The target is a RidA family protein from the Terrabacteria group.

Target sequence: MGTRSGDYVYVAGMRGIDPATNELADGDLERVRQSFLNMQTIAESEGATLQDAVRLVVYVTDMDAHRPLVNEVQEELWDGAMYPPRSIIEVAGLNDEDIVEVEGTFYAPAEGSS

Starting nanobody binder, numbered sequentially along its chain: QVQLVESGGGLVQPGGSLRLSCAASGSSISTYKMGWYRQAPGEQRESVASMIPSGLIRYADSVKGRFTISRDNAKNTVALQMNSLKPEDTAVYYCHARDLRYDDRPDYWGQGTQVTVSS

In silico complex, binder last:
């Protein structure tokens, strides 16, 4: 879910639920990727791309195991573009014993605002 | 803590081929983004090819279809096969590594190897 305030879109925490099956993606790397792809989908619905992110917060349940996967997925999805400022935080748990949740803020000026 | 040593550079005629190799030591490259950059005199260093641990590969537009990056985790090496070389490929080529386990470690670079494409 996302909301717009002026030129900015705020994407709520997205977990790695596969939209085709409505189940958590299988495998840790795939789940991290799917969480970012789910955020991307919301941002794109408002005319932004991942490269328009101005802030990310990533929650993981095991920093040593999961940060490398988050970094790998960001390398994949930002395709060489500059990464936004990011906090990555280890939490005691996520829903359904999940491993990752991502949220982001995107610069997405409304059509005609330029 | 990875050390990178490039080899395989040299002089070649237009249309020729070279294979660059990057030997890594001090750490396994399996968790690293590995890549090749190049720098011609008076120009900024530019990315040529890169590979992340999952195997996703990216090439600069100017080399797509001609260059191939590969990695051998068992030998701890990365290679760049360069085919159909052109004079504009003339540059010093650098091996590059970034450890994806960390956010606060520096990028690592080799010393560079010269590639010259000229008749």
């Amino acid at each position: 879910m996302g909301t717009r305030s002026g030129d900015y879109v705020y994407v709520a925490g997205m977990r790695g639920i596969d939209p085709a099956t409505n189940e958590l993606a299988d495998g840790d790397l795939e789940r991290v990727r799917q969480s970012f792809l789910n955020m991307q989908t919301i941002a794109e619905s408002e005319g932004a791309t991942l490269q328009d992110a101005v802030r990310l917060v990533v929650y993981v349940t095991d920093m040593d195991a999961h940060r490398p996967l988050v970094n790998e997925v960001q390398e994949e999805l930002w395709d060489g573009a500059m990464y936004p400022p990011r906090s990555i935080i280890e939490v005691a748990g996520l829903n359904d014993e999940d491993i990752v949740e991502v949220e982001g803020t995107f610069y997405a000026p409304a059509e005609g605002s330029s | 803590q990875v050390q990178l040593v490039e080899s395989g550079g040299g002089l070649v005629q237009p249309g020729g081929s070279l294979r660059l190799s990057c030997a890594a030591s001090g750490s396994s490259i399996s968790t690293y983004k590995m890549g090749w950059y190049r720098q011609a005199p008076g120009e900024q260093r530019e990315s040529v090819a890169s590979m992340i641990p999952s195997g996703l590969i990216r090439y600069a537009d100017s080399v797509k279809g001609r260059f191939t990056i590969s990695r051998d985790n068992a030998k701890n090496t990365v290679a760049l096969q360069m085919n159909s070389l052109k004079p504009e490929d003339t540059a010093v080529y650098y091996c590059h590594a970034r450890d994806l386990r960390y956010d606060d470690r520096p990028d690592y670079w080799g010393q560079g190897t010269q590639v010259t494409v000229s008749s």

All structures and binding effects here are computed predictions rather than experimental measurements.

## Round 1: Position 103

What does D to Y at position 103 of the binder do to the strength of the complex?

Prediction: Weakens it greatly. In CDR3, D103 hydrogen-bonds to target N71 and forms a salt bridge with target R86. Tyrosine removes the charge and adds bulk, either of which may explain why this variant cannot be placed reliably. The parent sequence stays.

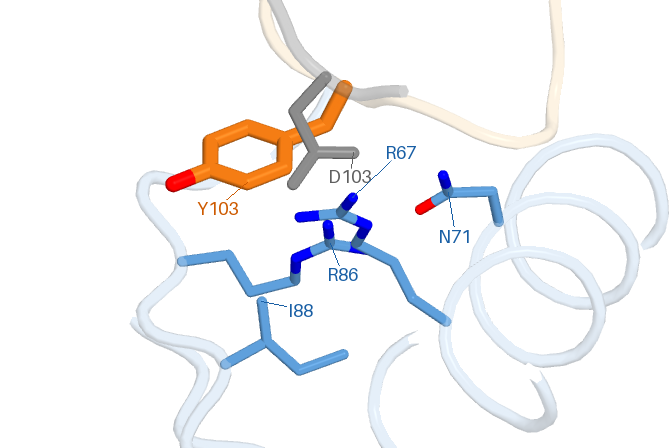
D to Y at position 103, with the old side chain gray, the new one orange, and target R67, N71, R86 and I88 blue. Here and below, any dashes link polar atoms that lie close in one sampled model; the text counts only contacts that most of the models share.

## Round 2: Position 52

Is I to F at position 52 something I'd regret ordering?

Prediction: No, it improves binding. In CDR2, I52 rests against the target's helical E72 and E75. Phenylalanine also reaches target E76, and covering more of these glutamates' carbon stems probably outweighs the packing lost between binder R58 and target D79. F52 joins the parent sequence.

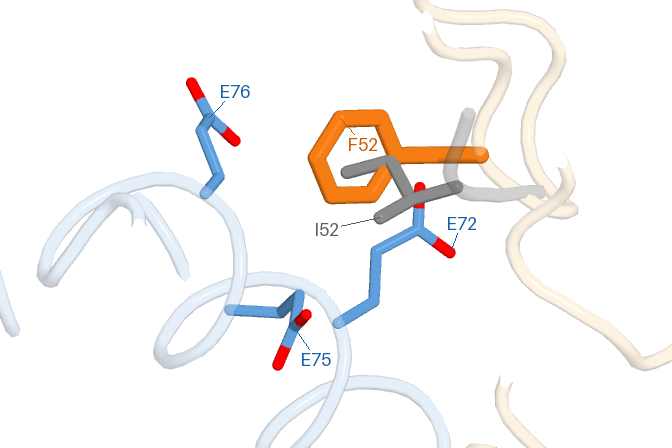
I to F at position 52, beside target E72, E75 and E76.

## Round 3: Positions 54 and 103

Do S to E at position 54 and D to S at position 103 together help or hurt?

Prediction: They hurt badly, leaving no dependable binding mode. Binder S54 hydrogen-bonds to target E72, which glutamate might repel, while serine at 103 cannot keep the salt bridge to target R86. Either could be responsible, and neither is kept.

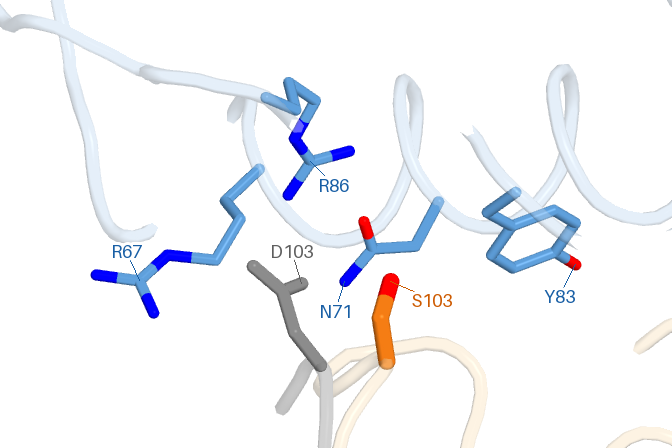
D to S at position 103, overlaid on the parent's pose, with target R67, N71, Y83 and R86.

## Round 4: Position 52

Would F to D at position 52 likely compromise the binder's hold on the target?

Prediction: Yes, severely. The ring lying across target E72, E75 and E76 gives way to a short acid, and no convincing complex emerges. Lost packing and charge repulsion are plausible causes. F52 stays.

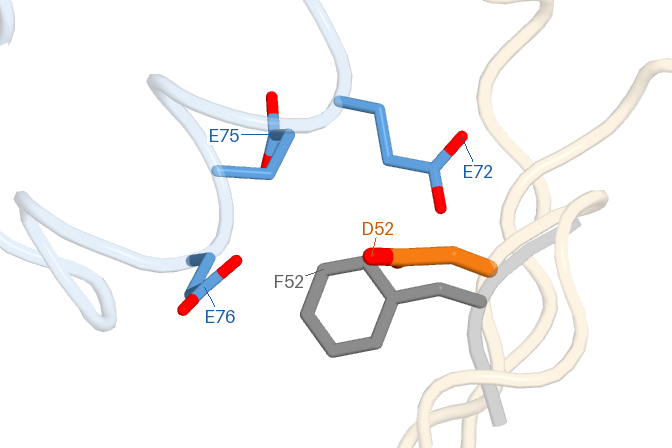
F to D at position 52, near target E72, E75 and E76.

## Round 5: Positions 52 and 56

What happens to binding if we go with F to Y at position 52 and L to Y at position 56?

Prediction: It gets weaker. Binder F52 and L56 both lean on target E76. Y52 retains only target E72 and E75, and Y56 merely grazes E76, so poorer coverage there may be the cost. Both mutations are dropped.

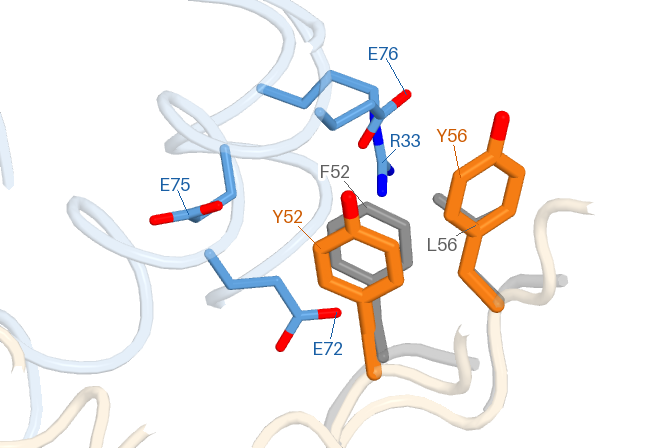
F to Y at position 52 and L to Y at position 56, with target R33, E72, E75 and E76.

## Round 6: Positions 53 and 100

Does combining P to R at position 53 with L to I at position 100 sacrifice binding strength?

Prediction: Yes, a great deal. Binder P53 only brushes target E72, while L100 nestles against target N71 and E72, its backbone hydrogen-bonding to N71. The variant's placement is uncertain. Losing proline's rigidity or branching nearer the backbone could each disturb a loop. The parent sequence stands.

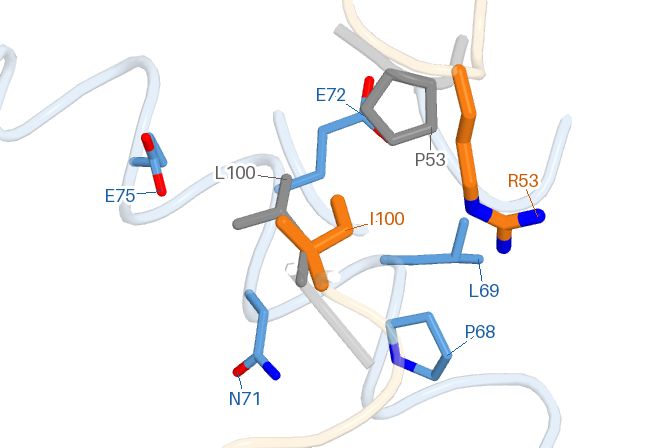
P to R at position 53 and L to I at position 100, with target P68, L69, N71, E72 and E75.

## Round 7: Positions 56 and 100

What do L to M at position 56 and L to A at position 100 do to the strength of the complex?

Prediction: Weaken it sharply, with no trustworthy docking. Alanine may be too small to replace leucine against target N71 and E72, and flexible methionine may sit less well on target E76. Their effects cannot be separated, and both are discarded.

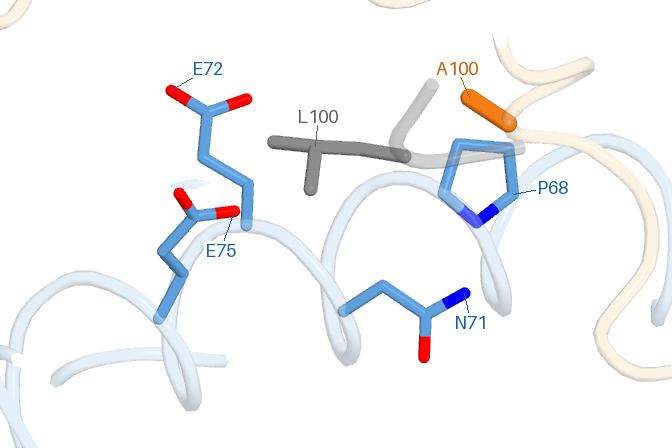
L to A at position 100, beside target P68, N71, E72 and E75.

## Round 8: Position 52

Is F to Y at position 52 alone something I'd regret ordering?

Prediction: Probably; binding gets much worse. Tyrosine gains a hydrogen bond to target E75, and binder L100 reaches target P68. However, binder positions 52 and 56 lose their packing against target E76, as does R98 against target E75. The new bond apparently cannot repay the disturbed fit. F52 remains.

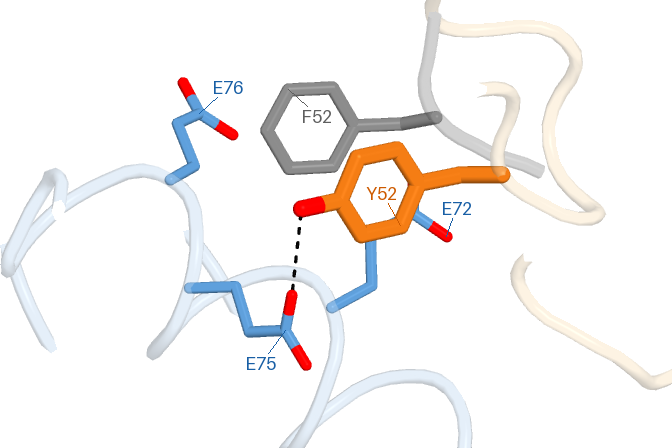
F to Y at position 52, with target E72, E75 and E76.

## Round 9: Position 100

Does L to K at position 100 help or hurt?

Prediction: Hurts considerably. Leucine lies against target N71 and E72, whereas the lysine variant finds no reliable seat. Despite the nearby acids, this spot seems to prefer nonpolar bulk to positive charge. L100 stays.

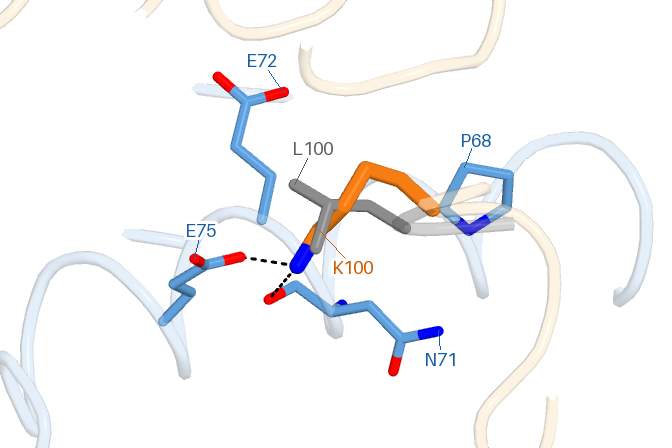
L to K at position 100, near target P68, N71, E72 and E75.

## Round 10: Position 100

Would L to M at position 100 likely compromise the binder's hold?

Prediction: Yes, it likely loosens. Methionine preserves leucine's contacts with target N71 and E72 and extends to E75, while binder R98 loses its packing there. The longer side chain may crowd its neighbour, though the contacts do not settle this. Leucine is retained.

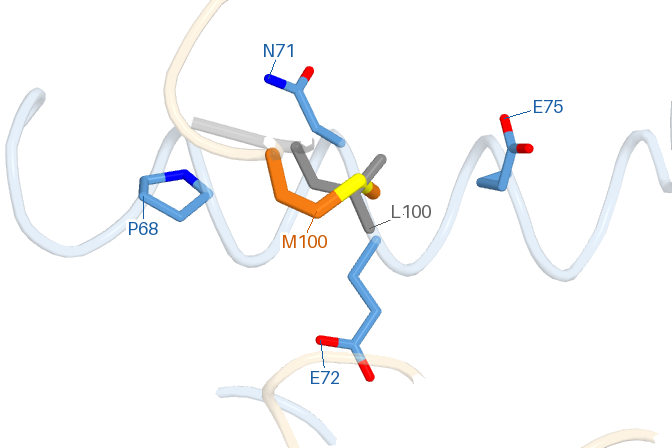
L to M at position 100, with target P68, N71, E72 and E75.

## Round 11: Position 98

What happens to binding if we go with R to H at position 98?

Prediction: It weakens. In CDR3, R98 lies along target E75 and forms a salt bridge with it. Histidine, shorter and mostly uncharged, offers only a hydrogen bond, probably a poorer match for the carboxylate. R98 stays.

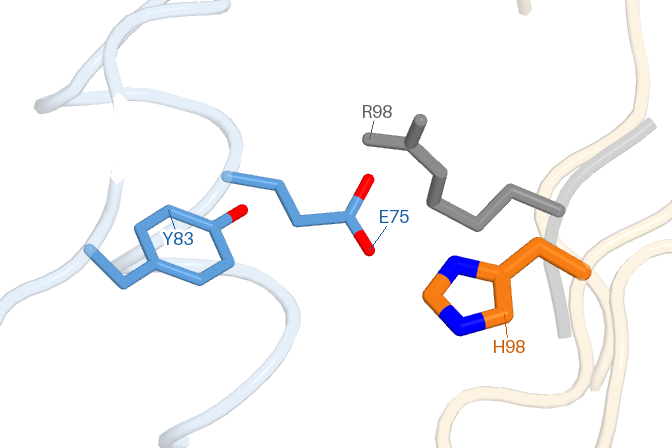
R to H at position 98, beside target E75 and Y83.

## Round 12: Position 33

Does K to R at position 33 sacrifice binding strength?

Prediction: No, strength improves. This CDR1 residue keeps its salt bridge to target E75 while giving up packing against it, and binder R105 gains its own salt bridge to E75. Better charge pairing around that glutamate may explain the gain. R33 enters the parent sequence.

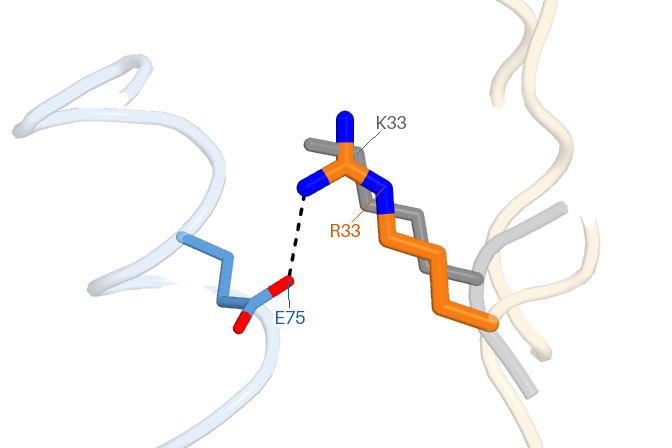
K to R at position 33, next to target E75.

## Round 13: Positions 101 and 103

What do R to S at position 101 and D to Y at position 103 do to the strength of the complex?

Prediction: Strengthen it, and both are carried forward. Binder position 101 keeps its backbone hydrogen bond to target R67. In this parent, D103 forms salt bridges with target R67 and R86. Y103 instead settles against target Y83 and R86 and hydrogen-bonds to Q74 and the P84 backbone.

Binder R33 adds packing against target E75 and a salt bridge to D79, and binder R105 bonds to the target's A81 backbone, while CDR3 loses some contact with target N71. Tyrosine alone fares badly in round 1, so its value seems to depend on S101, the earlier mutations, or both.

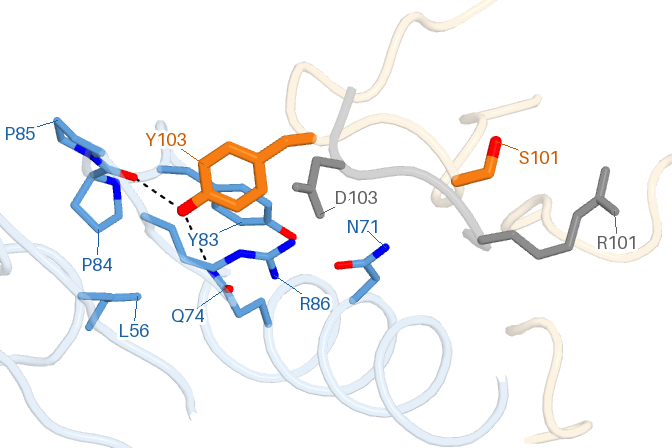
R to S at position 101 and D to Y at position 103, with target L56, N71, Q74, Y83, P84, P85 and R86.

## Round 14: Position 101

Is S to I at position 101 something I'd regret ordering?

Prediction: Probably; binding gets far worse. Isoleucine keeps the backbone bond to target R67 and adds contact with P68. But binder Y103 trades its hold on target Q74, P84 and R86 for N71, suggesting that the branched side chain shifts the loop. S101 stays.

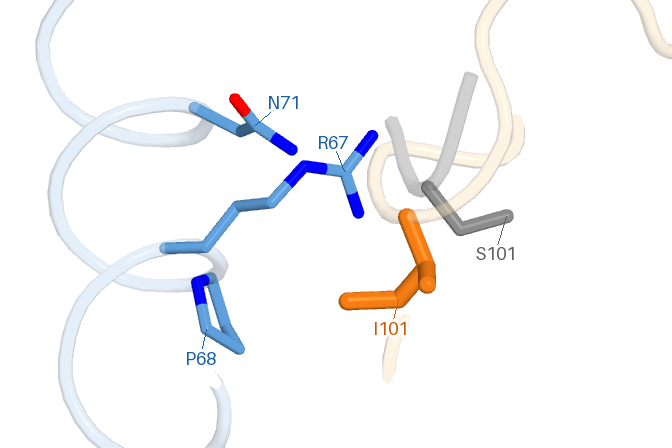
S to I at position 101, near target R67, P68 and N71.

## Round 15: Position 105

Does R to K at position 105 help or hurt?

Prediction: Hurts substantially. Lysine preserves this CDR3 residue's salt bridge to target E75 but exchanges the A81 backbone bond and Y83 packing for contact with N71. Binder R33 and Y103 lose interactions too. Arginine's broad, flat tip apparently matters beyond its charge, and R105 remains.

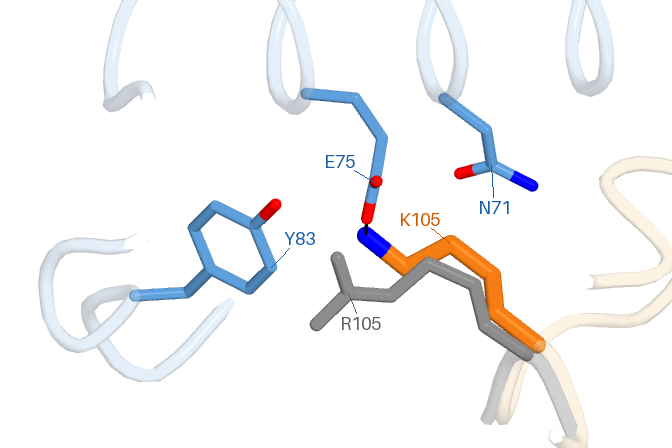
R to K at position 105, with the parent overlaid on the new pose, beside target N71, E75 and Y83.

## Round 16: Position 103

Would Y to L at position 103 likely compromise the binder's hold?

Prediction: Yes, greatly. Leucine touches target N71 and Y83 but cannot supply tyrosine's hydrogen bonds to Q74 and P84. Binder R33 and R105 also lose salt bridges to target D79 and E75, respectively, so tyrosine may steady the surrounding network. Y103 is kept.

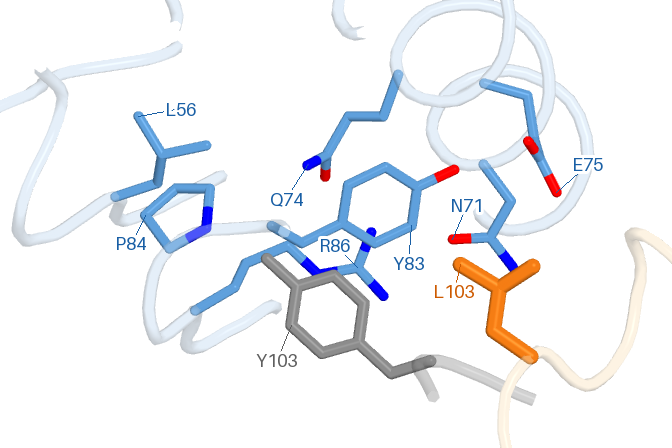
Y to L at position 103, with target L56, N71, Q74, E75, Y83, P84 and R86.

## Which design comes out best?

The round 13 design is predicted to bind far better than the start, with a confidently modelled interface. It carries K to R at position 33, I to F at position 52, R to S at position 101 and D to Y at position 103.

Final sequence: QVQLVESGGGLVQPGGSLRLSCAASGSSISTYRMGWYRQAPGEQRESVASMFPSGLIRYADSVKGRFTISRDNAKNTVALQMNSLKPEDTAVYYCHARDLSYYDRPDYWGQGTQVTVSS

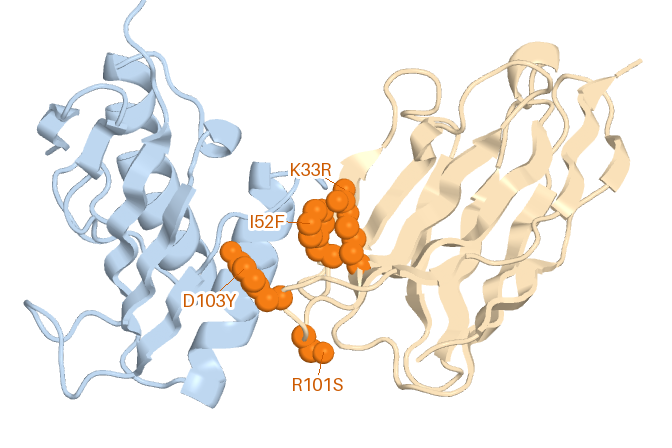
The final complex, with the target pale blue, the binder pale orange and the mutated side chains as orange spheres.

## What does this target want from a binder?

The predictions favor meeting the target's acidic helix and adjoining loop with both positive charge and nonpolar packing. Binder arginines 33, 58, 98 and 105 pair with target E75 or D79, while binder F52, L56 and L100 cover the helix and S54 hydrogen-bonds to target E72. Alongside a small serine at 101, they favor tyrosine at 103, which reaches target Q74, Y83, P84 and R86.

They disfavor an acid or an added hydroxyl at 52, lysine or methionine at 100, isoleucine at 101, leucine at 103, and shorter substitutes for arginine at 98 or 105. Even conservative swaps deserve caution, since a new local contact can come with losses elsewhere in the interface.